# Interface changes in a minibinder against the thioesterase YigI

A tryptophan on a β-strand was the landmark of this site on YigI, a medium/long-chain acyl-CoA thioesterase from Gammaproteobacteria. The site also included other nonpolar side chains and a glycine-rich loop.

Target sequence: MNEQTPKSFLDNPTLYEGTYLQFLGFRLLNWKDGFVRLEMPVRDDHRNSVKYLHGGVIASLLDIAGAVCGSFGGSGEYVSVTVNLNCNFMAPHRGQTVIAEGELIRRTNTLFFAQAKLLDPDNRTLCATATGTYKPQQRGHAAATG

Starting minibinder, 94 residues: SFSFGGGLDDPENLKAYKELQKLADKLARNIEKMSEEEVRKMMEEIKRRAVALKKKIGEVPLRPILLYIHMLAQANENEIIMEILNEILELVKQ

Predicted starting complex, target first:
């Protein structure tokens, strides 16, 4: 009797139930200080009317990759608020799988800056890039408000 | 219901919260070098602390730490972390 290993938020515990992260259904393939790679199987409800990956989903994954790459380790910085996200949409994503990667550019005392890219591995295409500015939240501010 | 002001405004609860964050960070930094037994022991300690802290501050403030651990488990394909994380989620959801 085989049980599937949870590979996405769809297979995971209900902590994320009813959230946007659960709706997206991505998982992390690699996460270390200053770098994250995530993967999302594409579903029909991720697609726009012409069946390409929706630009809002692309922006969401770029945003998440930026936030997550800067959040590895360190006390008190597990939640961040996006201050700025600048996306360049360069080609459509038409495949069945999304890869997004985030890379830390720099931390300051109060902010961090990251870049991200979004790939269509089925078609070997770099679809979009972004730069983002993030403010890590200490427990007493963000987590308390929920 | 547990209010924000009564939960983490208490210095002892905040200290316990930060200690739990430090354990999660320690797991992240060391996971590639840890044996299965070491991972299990650390996750059981995280579980004990999370359950105890939930009683004082509620579930909602714990979610960022639990999300962090979940993402760590996925990134490392670590079934022990996922197993014990699921136990934690059952215990704190109540």
């Amino acid at each position: 009797m085989n049980e599937q290993t949870p590979k996405s938020f769809l297979d995971n515990p209900t902590l994320y139930e009813g959230t946007y992260l659960q709706f997206l259904g991505f998982r992390l393939l690699n996460w270390k200080d200053g770098f994250v790679r995530l993967e999302m199987p594409v579903r029909d409800d991720h697609r726009n009317s012409v069946k390409y990956l929706h630009g809002g989903v692309i922006a969401s994954l770029l945003d998440i990759a930026g936030a997550v790459c800067g959040s590895f380790g360190g006390s008190g910085e597990y939640v961040s608020v996006t201050v700025n996200l600048n996306c360049n949409f360069m080609a459509p994503h038409r495949g069945q799988t999304v890869i997004a990667e985030g890379e830390l550019i720099r931390r300051t005392n109060t902010l961090f800056f990251a870049q991200a890219k979004l790939l269509d591995p089925d078609n070997r295409t770099l679809c979009a890039t972004a730069t983002g500015t993030y403010k890590p939240q200490q427990r007493g501010h963000a987590a308390a408000t929920g | 219901s547990f209010s924000f002001g009564g939960g983490l405004d208490d210095p002892e609860n905040l200290k316990a919260y930060k200690e739990l964050q430090k354990l999660a960070d320690k797991l992240a930094r060391n996971i590639e070098k840890m044996s299965e037994e070491e991972v299990r022991k650390m996750m059981e300690e995280i579980k004990r602390r999370a359950v105890a802290l939930k009683k004082k501050i509620g579930e909602v403030p714990l979610r960022p730490i639990l999300l962090y651990i979940h993402m760590l488990a996925q990134a490392n394909e670590n079934e022990i972390i996922m197993e014990i994380l699921n136990e934690i989620l059952e215990l704190v959801k109540q």

All structures and outcomes described here were computational predictions, and none was tested experimentally.

In the starting design, binder helix 3 placed Y68 and M71 against target W31, and L67 against target Y16 and L21. Binder helix 1 met the target's glycine-rich loop around G73, while helix 4 reached target P13 and L15. Each set of changes was made to the best binder found up to that point, called the working design.

## 1. I65Q and E77S

With I65Q and E77S, the binder was predicted to bind far less strongly, and neither change was kept. Binder I65 in helix 3 had only grazed target Y78, and binder E77, in a loop, had only grazed target R27. The new design could not be placed reliably on the target. Such marginal contacts did not explain so large a loss, although a polar glutamine replacing isoleucine may have disturbed the binder's own packing.

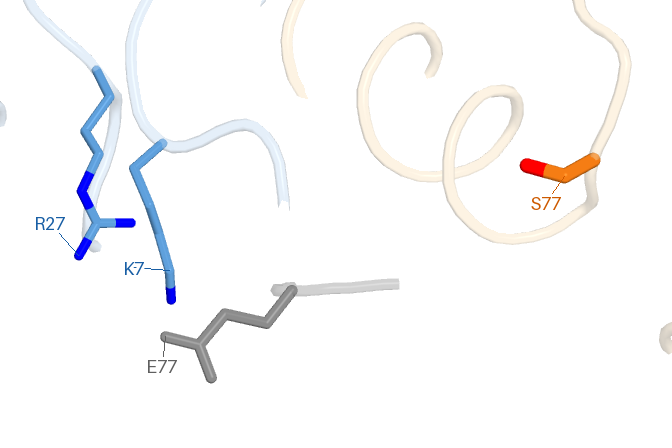
E77S overlaid on the earlier design's pose near target K7 and R27, with the old side chain in gray, the new one in orange and target residues in blue. In every panel, a dashed line is a polar contact in that particular model; the text counts only contacts that most of the models share.

## 2. D25L and A75Y

D25L and A75Y amounted to a large predicted setback and were discarded. In helix 1, binder D25 had rested on target G73 and G74 and hydrogen-bonded to the backbone of G74 and S75. In helix 3, binder A75 had sat against target N30. No dependable binding arrangement emerged afterward. A leucine side chain cannot form hydrogen bonds, and tyrosine may have been too bulky beside the strand, so either change could have been responsible.

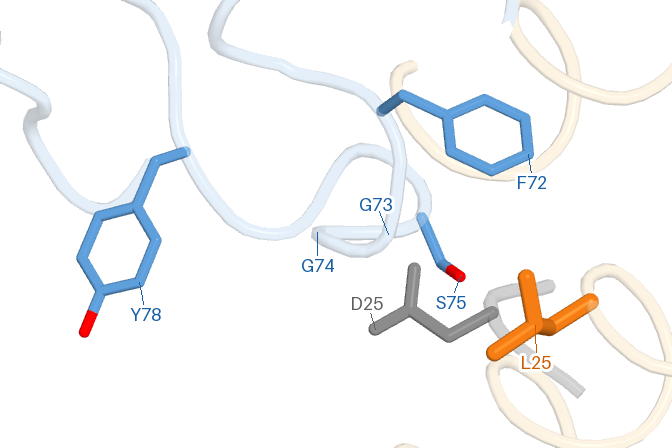
D25L beside target F72, G73, G74, S75 and Y78.

## 3. L67F and M71V

Once it carried L67F and M71V, the binder was expected to engage the target far less readily, so the starting sequence remained the working design. Binder L67 had contacted target Y16 and L21, and binder M71 had reached target L28, W31 and V68. The altered binder's position was too uncertain to assign contacts. Both changes preserved the nonpolar face of helix 3, which suggested a problem of shape: phenylalanine may have crowded its site, or the short, branched valine may have lacked methionine's reach.

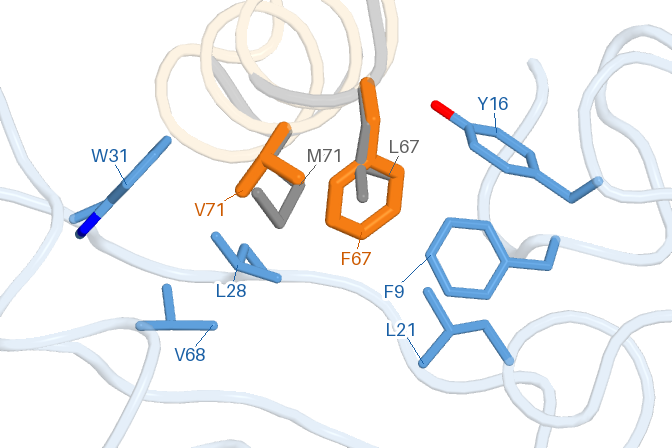
L67F and M71V overlaid on the earlier design's pose, among target F9, Y16, L21, L28, W31 and V68.

## 4. M82F

Predicted affinity following M82F turned out higher, and the change entered the working design. Neither methionine nor phenylalanine at this helix 4 position touched the target consistently, so direct contacts did not account for the gain. The ring may have helped to settle helix 4 within the binder.

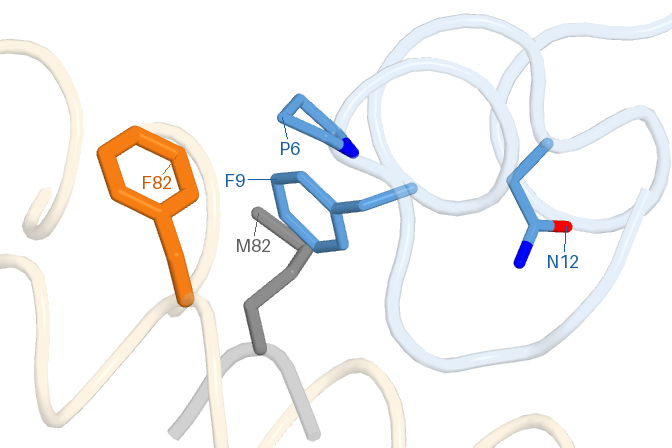
M82F with target P6, F9 and N12.

## 5. A24V and H70F

Swapping in A24V and H70F gave a stronger predicted binder, and both were carried forward. In helix 1, binder A24 had made no lasting contact, whereas V24 lay against target G76. In helix 3, binder H70 had contacted target F9, and F70 spread across K7, S8, F9 and Y16. Binder P64 lost its contact with target Y78. Valine plausibly filled space beside the glycine, and phenylalanine may have suited the aromatic patch better than the more polar histidine, but their contributions were not separated.

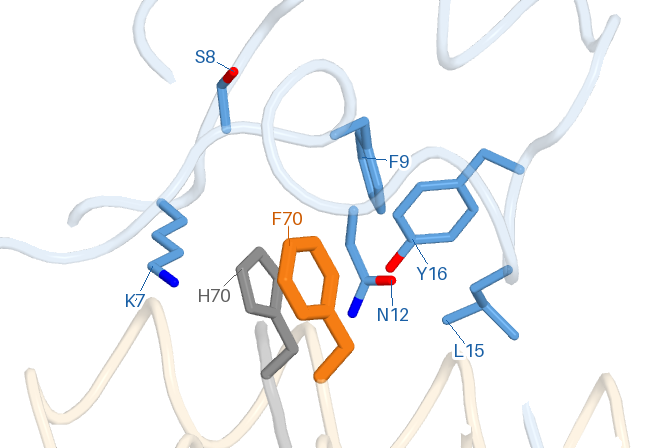
H70F among target K7, S8, F9, N12, L15 and Y16.

## 6. F70Y and M71F

With F70Y and M71F, the binder was predicted to bind about as strongly, and the working design stayed as it was. Binder residue 70 exchanged target K7, S8, F9 and Y16 for L10 and L15. Binder residue 71 retained target L28 and W31 but met F26 in place of Y78. Elsewhere, binder L67 parted from target F9, and binder Q74 from target K7. The new nonpolar contacts may have roughly offset the lost ones.

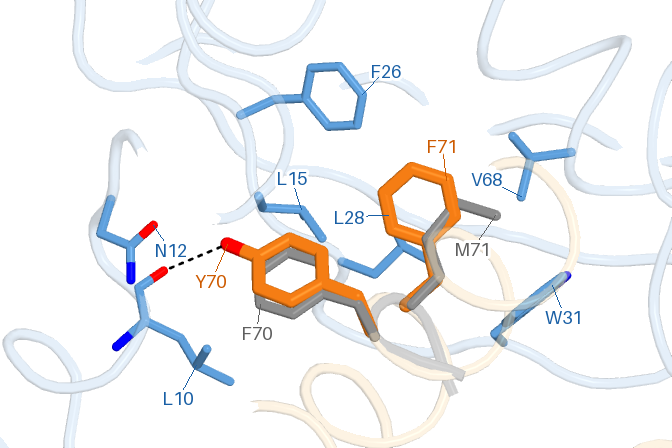
F70Y and M71F with target L10, L15, F26, L28 and W31.

## 7. Q21Y and F82W

The prediction for Q21Y and F82W was a setback, and the pair was dropped. In helix 1, binder Q21 had touched target S75 and hydrogen-bonded to target E77; Y21 lay on S75 and G76 without that bond. Binder F82 had by then settled against target P6 and K7, whereas W82 only brushed N2, Q4 and T5. Binder L72 gained target W31, but binder P64, L67 and A75 lost target V79, L21 and W31, respectively. The missing hydrogen bond and a poor fit of the larger ring were both plausible causes.

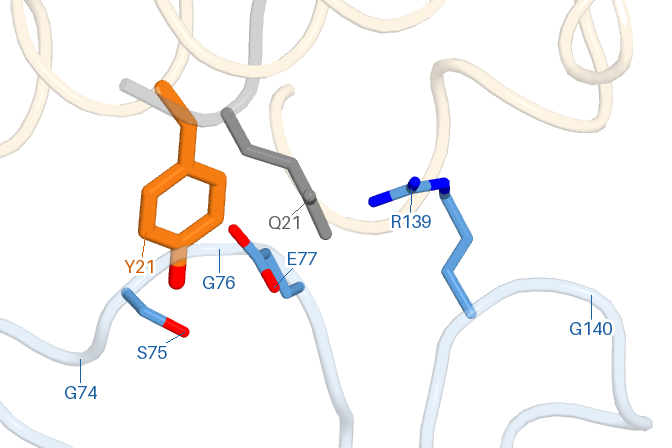
Q21Y near target S75, G76, E77 and R139.

## 8. K18M and R63K

Bearing K18M and R63K, the binder was modelled as binding less readily, and neither change was retained. In helix 1, binder K18 had contacted target G140 and hydrogen-bonded to its backbone, while M18 merely skimmed target H141. In helix 3, binder R63 had lightly touched target L15, and K63 was similarly peripheral at T14 and L15. The binder shifted, with several contacts forming and others breaking, including that of binder L67 with target F9. Losing the lysine amino group at position 18 may have released a useful tether.

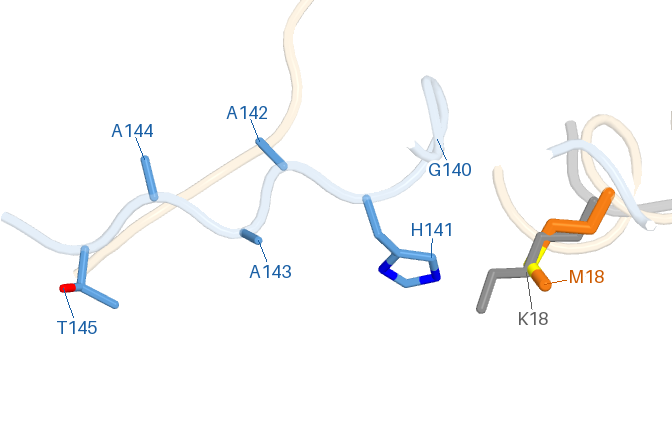
K18M alongside target G140 through T145.

## 9. E79L

Computed affinity after E79L was lower, so the glutamate stayed. Binder E79 in helix 4 had scarcely met target Q4, whereas L79 rested on target L10. The binder moved, however: its F82 gained target F9, but its L67 lost F9 and its F70 lost target K7 and S8. The added nonpolar contact appeared to come at the expense of helix 3 packing.

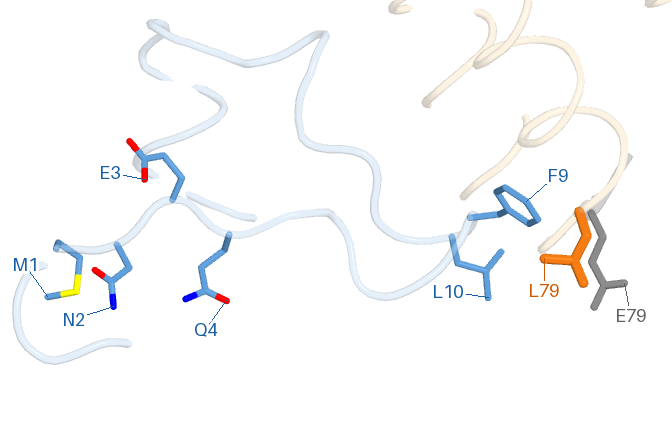
E79L with target Q4, F9 and L10.

## 10. S3W

With S3W swapped in, predicted binding ended up much like that of the working design, and the change was not adopted. Neither residue at this position in the binder's N-terminal loop held a contact with the target, although binder D25 gained one with target S75. A large aromatic side chain apparently offered little without a surface to meet.

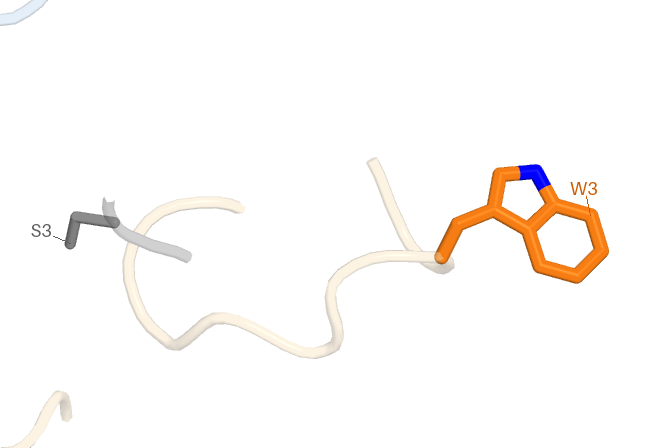
S3W with the old binder overlaid on the new pose and no target residue near enough to draw.

## 11. G7D and F82Y

When changed by G7D and F82Y, the binder was predicted to bind more strongly, and it became the working design. Binder position 7, in a loop, had no persistent target contact before or after. Binder F82 had contacted target P6 and K7, whereas Y82 kept only K7, and binder Q74 lost its hydrogen bond to the target K7 backbone. These contacts did not explain the gain. The more polar side chains may have suited partly exposed positions.

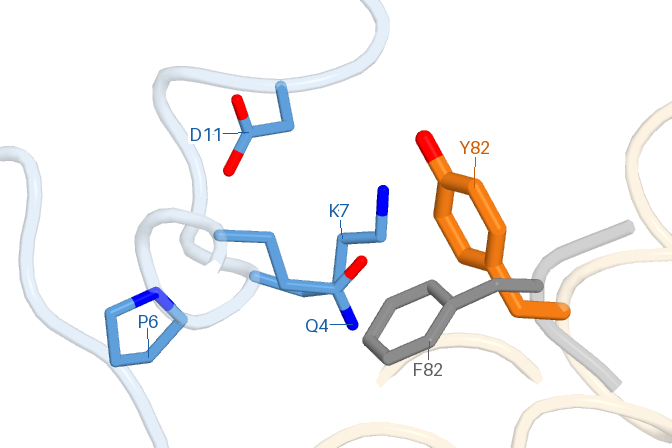
F82Y near target Q4, P6, K7 and D11.

## 12. G5Q and K93G

Taken together, G5Q and K93G were a large predicted setback and were rejected. Binder G5, in a loop, had held no steady contact, and Q5 only grazed target G140 and A142. In helix 4, binder K93 had brushed target T14, a contact that G93 lacked. The loss came despite a new salt bridge from binder E79 to target K7 and new hydrogen bonds from binder R63 and Q74 to the target backbone. The contacts thus offered no explanation, though glycine may have loosened the end of the helix.

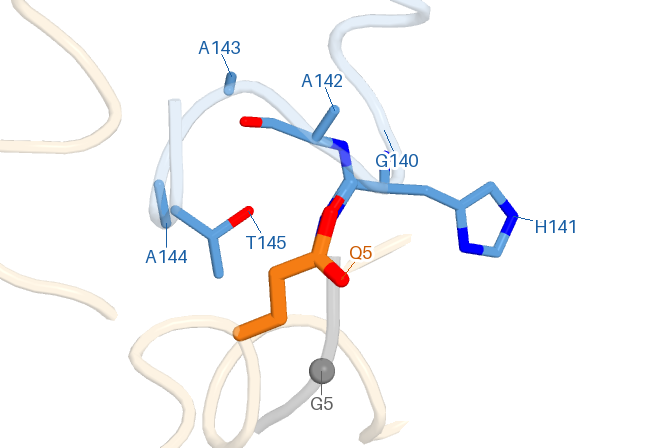
G5Q alongside target G140 through T145.

## 13. Y68N and M71N

Carrying Y68N and M71N, the binder was expected to bind far less readily, and both changes were discarded. Binder Y68 had lain against target W31, G76, E77 and Y78; N68 kept only W31 and the hydrogen bond to the G73 backbone. Binder N71 retained target L28 and W31 but lost methionine's contacts with F9, V68 and Y78. The binder also moved, and its L67 left target F9 and L21. Short polar amides probably could not cover this largely nonpolar surface, even with the hydrogen bond preserved.

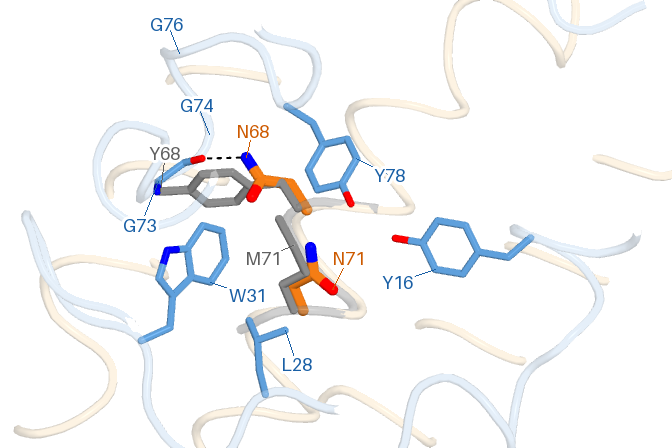
Y68N and M71N among target L28, W31, G73, G76 and Y78.

## 14. F2D and Y68F

Modelled affinity following F2D and Y68F came out lower, leaving the working design unchanged. Binder position 2, in a loop, had no stable target contact in either form. Binder F68 still met target W31 and Y78 but lost G76, E77 and the hydrogen bond to G73, and binder Q74 ceased packing against target L28. The tyrosine hydroxyl may therefore have fastened helix 3 to the glycine-rich loop, although an effect of F2D could not be excluded.

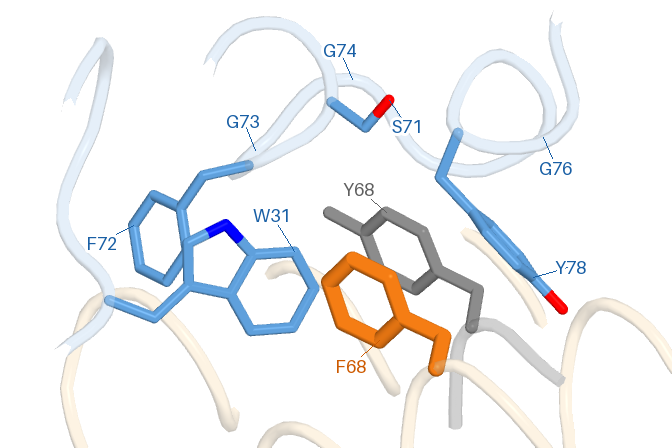
Y68F with target W31, G73, G76 and Y78.

## 15. Q21N and V60L

Introducing Q21N and V60L left a far weaker predicted binder, which was set aside. Binder N21 still touched target S75 and E77, but the hydrogen bond moved from E77 to S75. Binder position 60 in helix 3 made no regular target contact as valine or leucine. The binder repositioned, gaining some contacts while its L67 and M71 lost target F9 and its F70 lost target S8. The shorter amide may have drawn helix 1 out of place, or leucine may have altered the binder's internal packing.

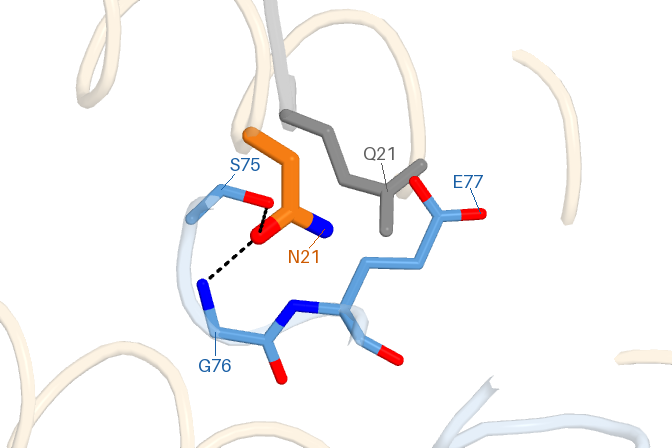
Q21N beside target S75, G76 and E77.

## 16. Y68P

With Y68P, the binder was predicted to bind far less strongly, and tyrosine was retained. Binder P68 barely reached target W31 and G73, giving up tyrosine's broad packing and its hydrogen bond. The binder shifted, its P64 losing target V79 and its L67 losing target F9 and L21. New polar contacts, including a salt bridge from binder R29 to target D33, did not compensate. Proline lacks a backbone NH and probably distorted helix 3 as well.

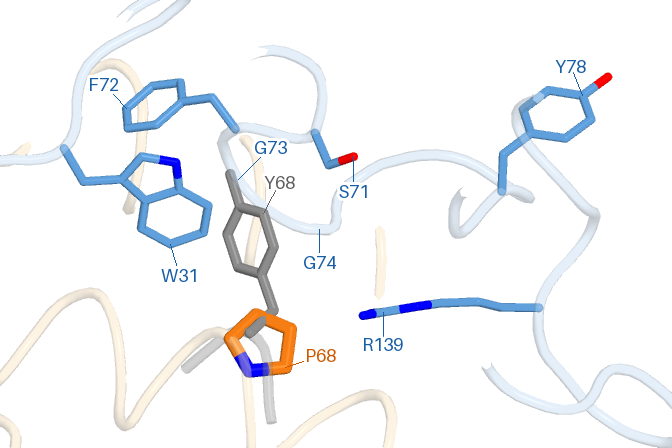
Y68P near target W31, F72, G73 and Y78.

## The final design and what the predictions favored

Design 11 was the best overall. It differed from the start by G7D, A24V, H70F and M82Y and was predicted to bind far better, with a confidently modelled interface.

Final sequence: SFSFGGDLDDPENLKAYKELQKLVDKLARNIEKMSEEEVRKMMEEIKRRAVALKKKIGEVPLRPILLYIFMLAQANENEIIYEILNEILELVKQ

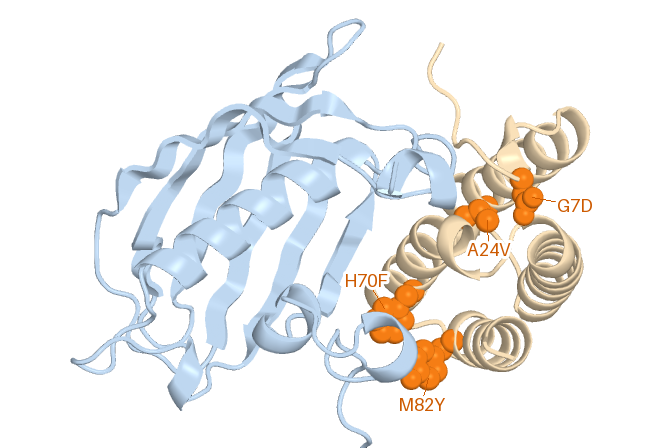
The whole final complex, with the target in pale blue, the binder in pale orange and side chains that differ from the start as orange spheres.

The predictions favored an interface carried by binder helix 3. Tyrosine at 68 supplied both a ring for target W31 and Y78 and a hydrogen bond to the G73 backbone. Binder position 71 suited a large nonpolar side chain against target L28 and W31, while binder L67 and F70 covered target F9 and Y16. Tyrosine at 70 paired with phenylalanine at 71 was tolerated. Binder Q74 hydrogen-bonded to the target L28 backbone, and the small binder A75 fitted against the same strand.

On binder helix 1, the favored arrangement had glutamine at 21 bonding to target E77, with valine at 24 and aspartate at 25 along the glycine-rich loop. On helix 4, phenylalanine at 82 was preferred to methionine, and tyrosine did better still in combination with G7D.

The predictions disfavored proline at binder position 68 and leucine at 79. They also disfavored designs that shortened the side chains at 68 or 71, enlarged those at 67 or 75, placed tryptophan at 82 or glycine at 93, or replaced the polar residues at 18, 21 or 25, although that evidence came from paired changes. New peripheral contacts did not make up for lost packing along helix 3.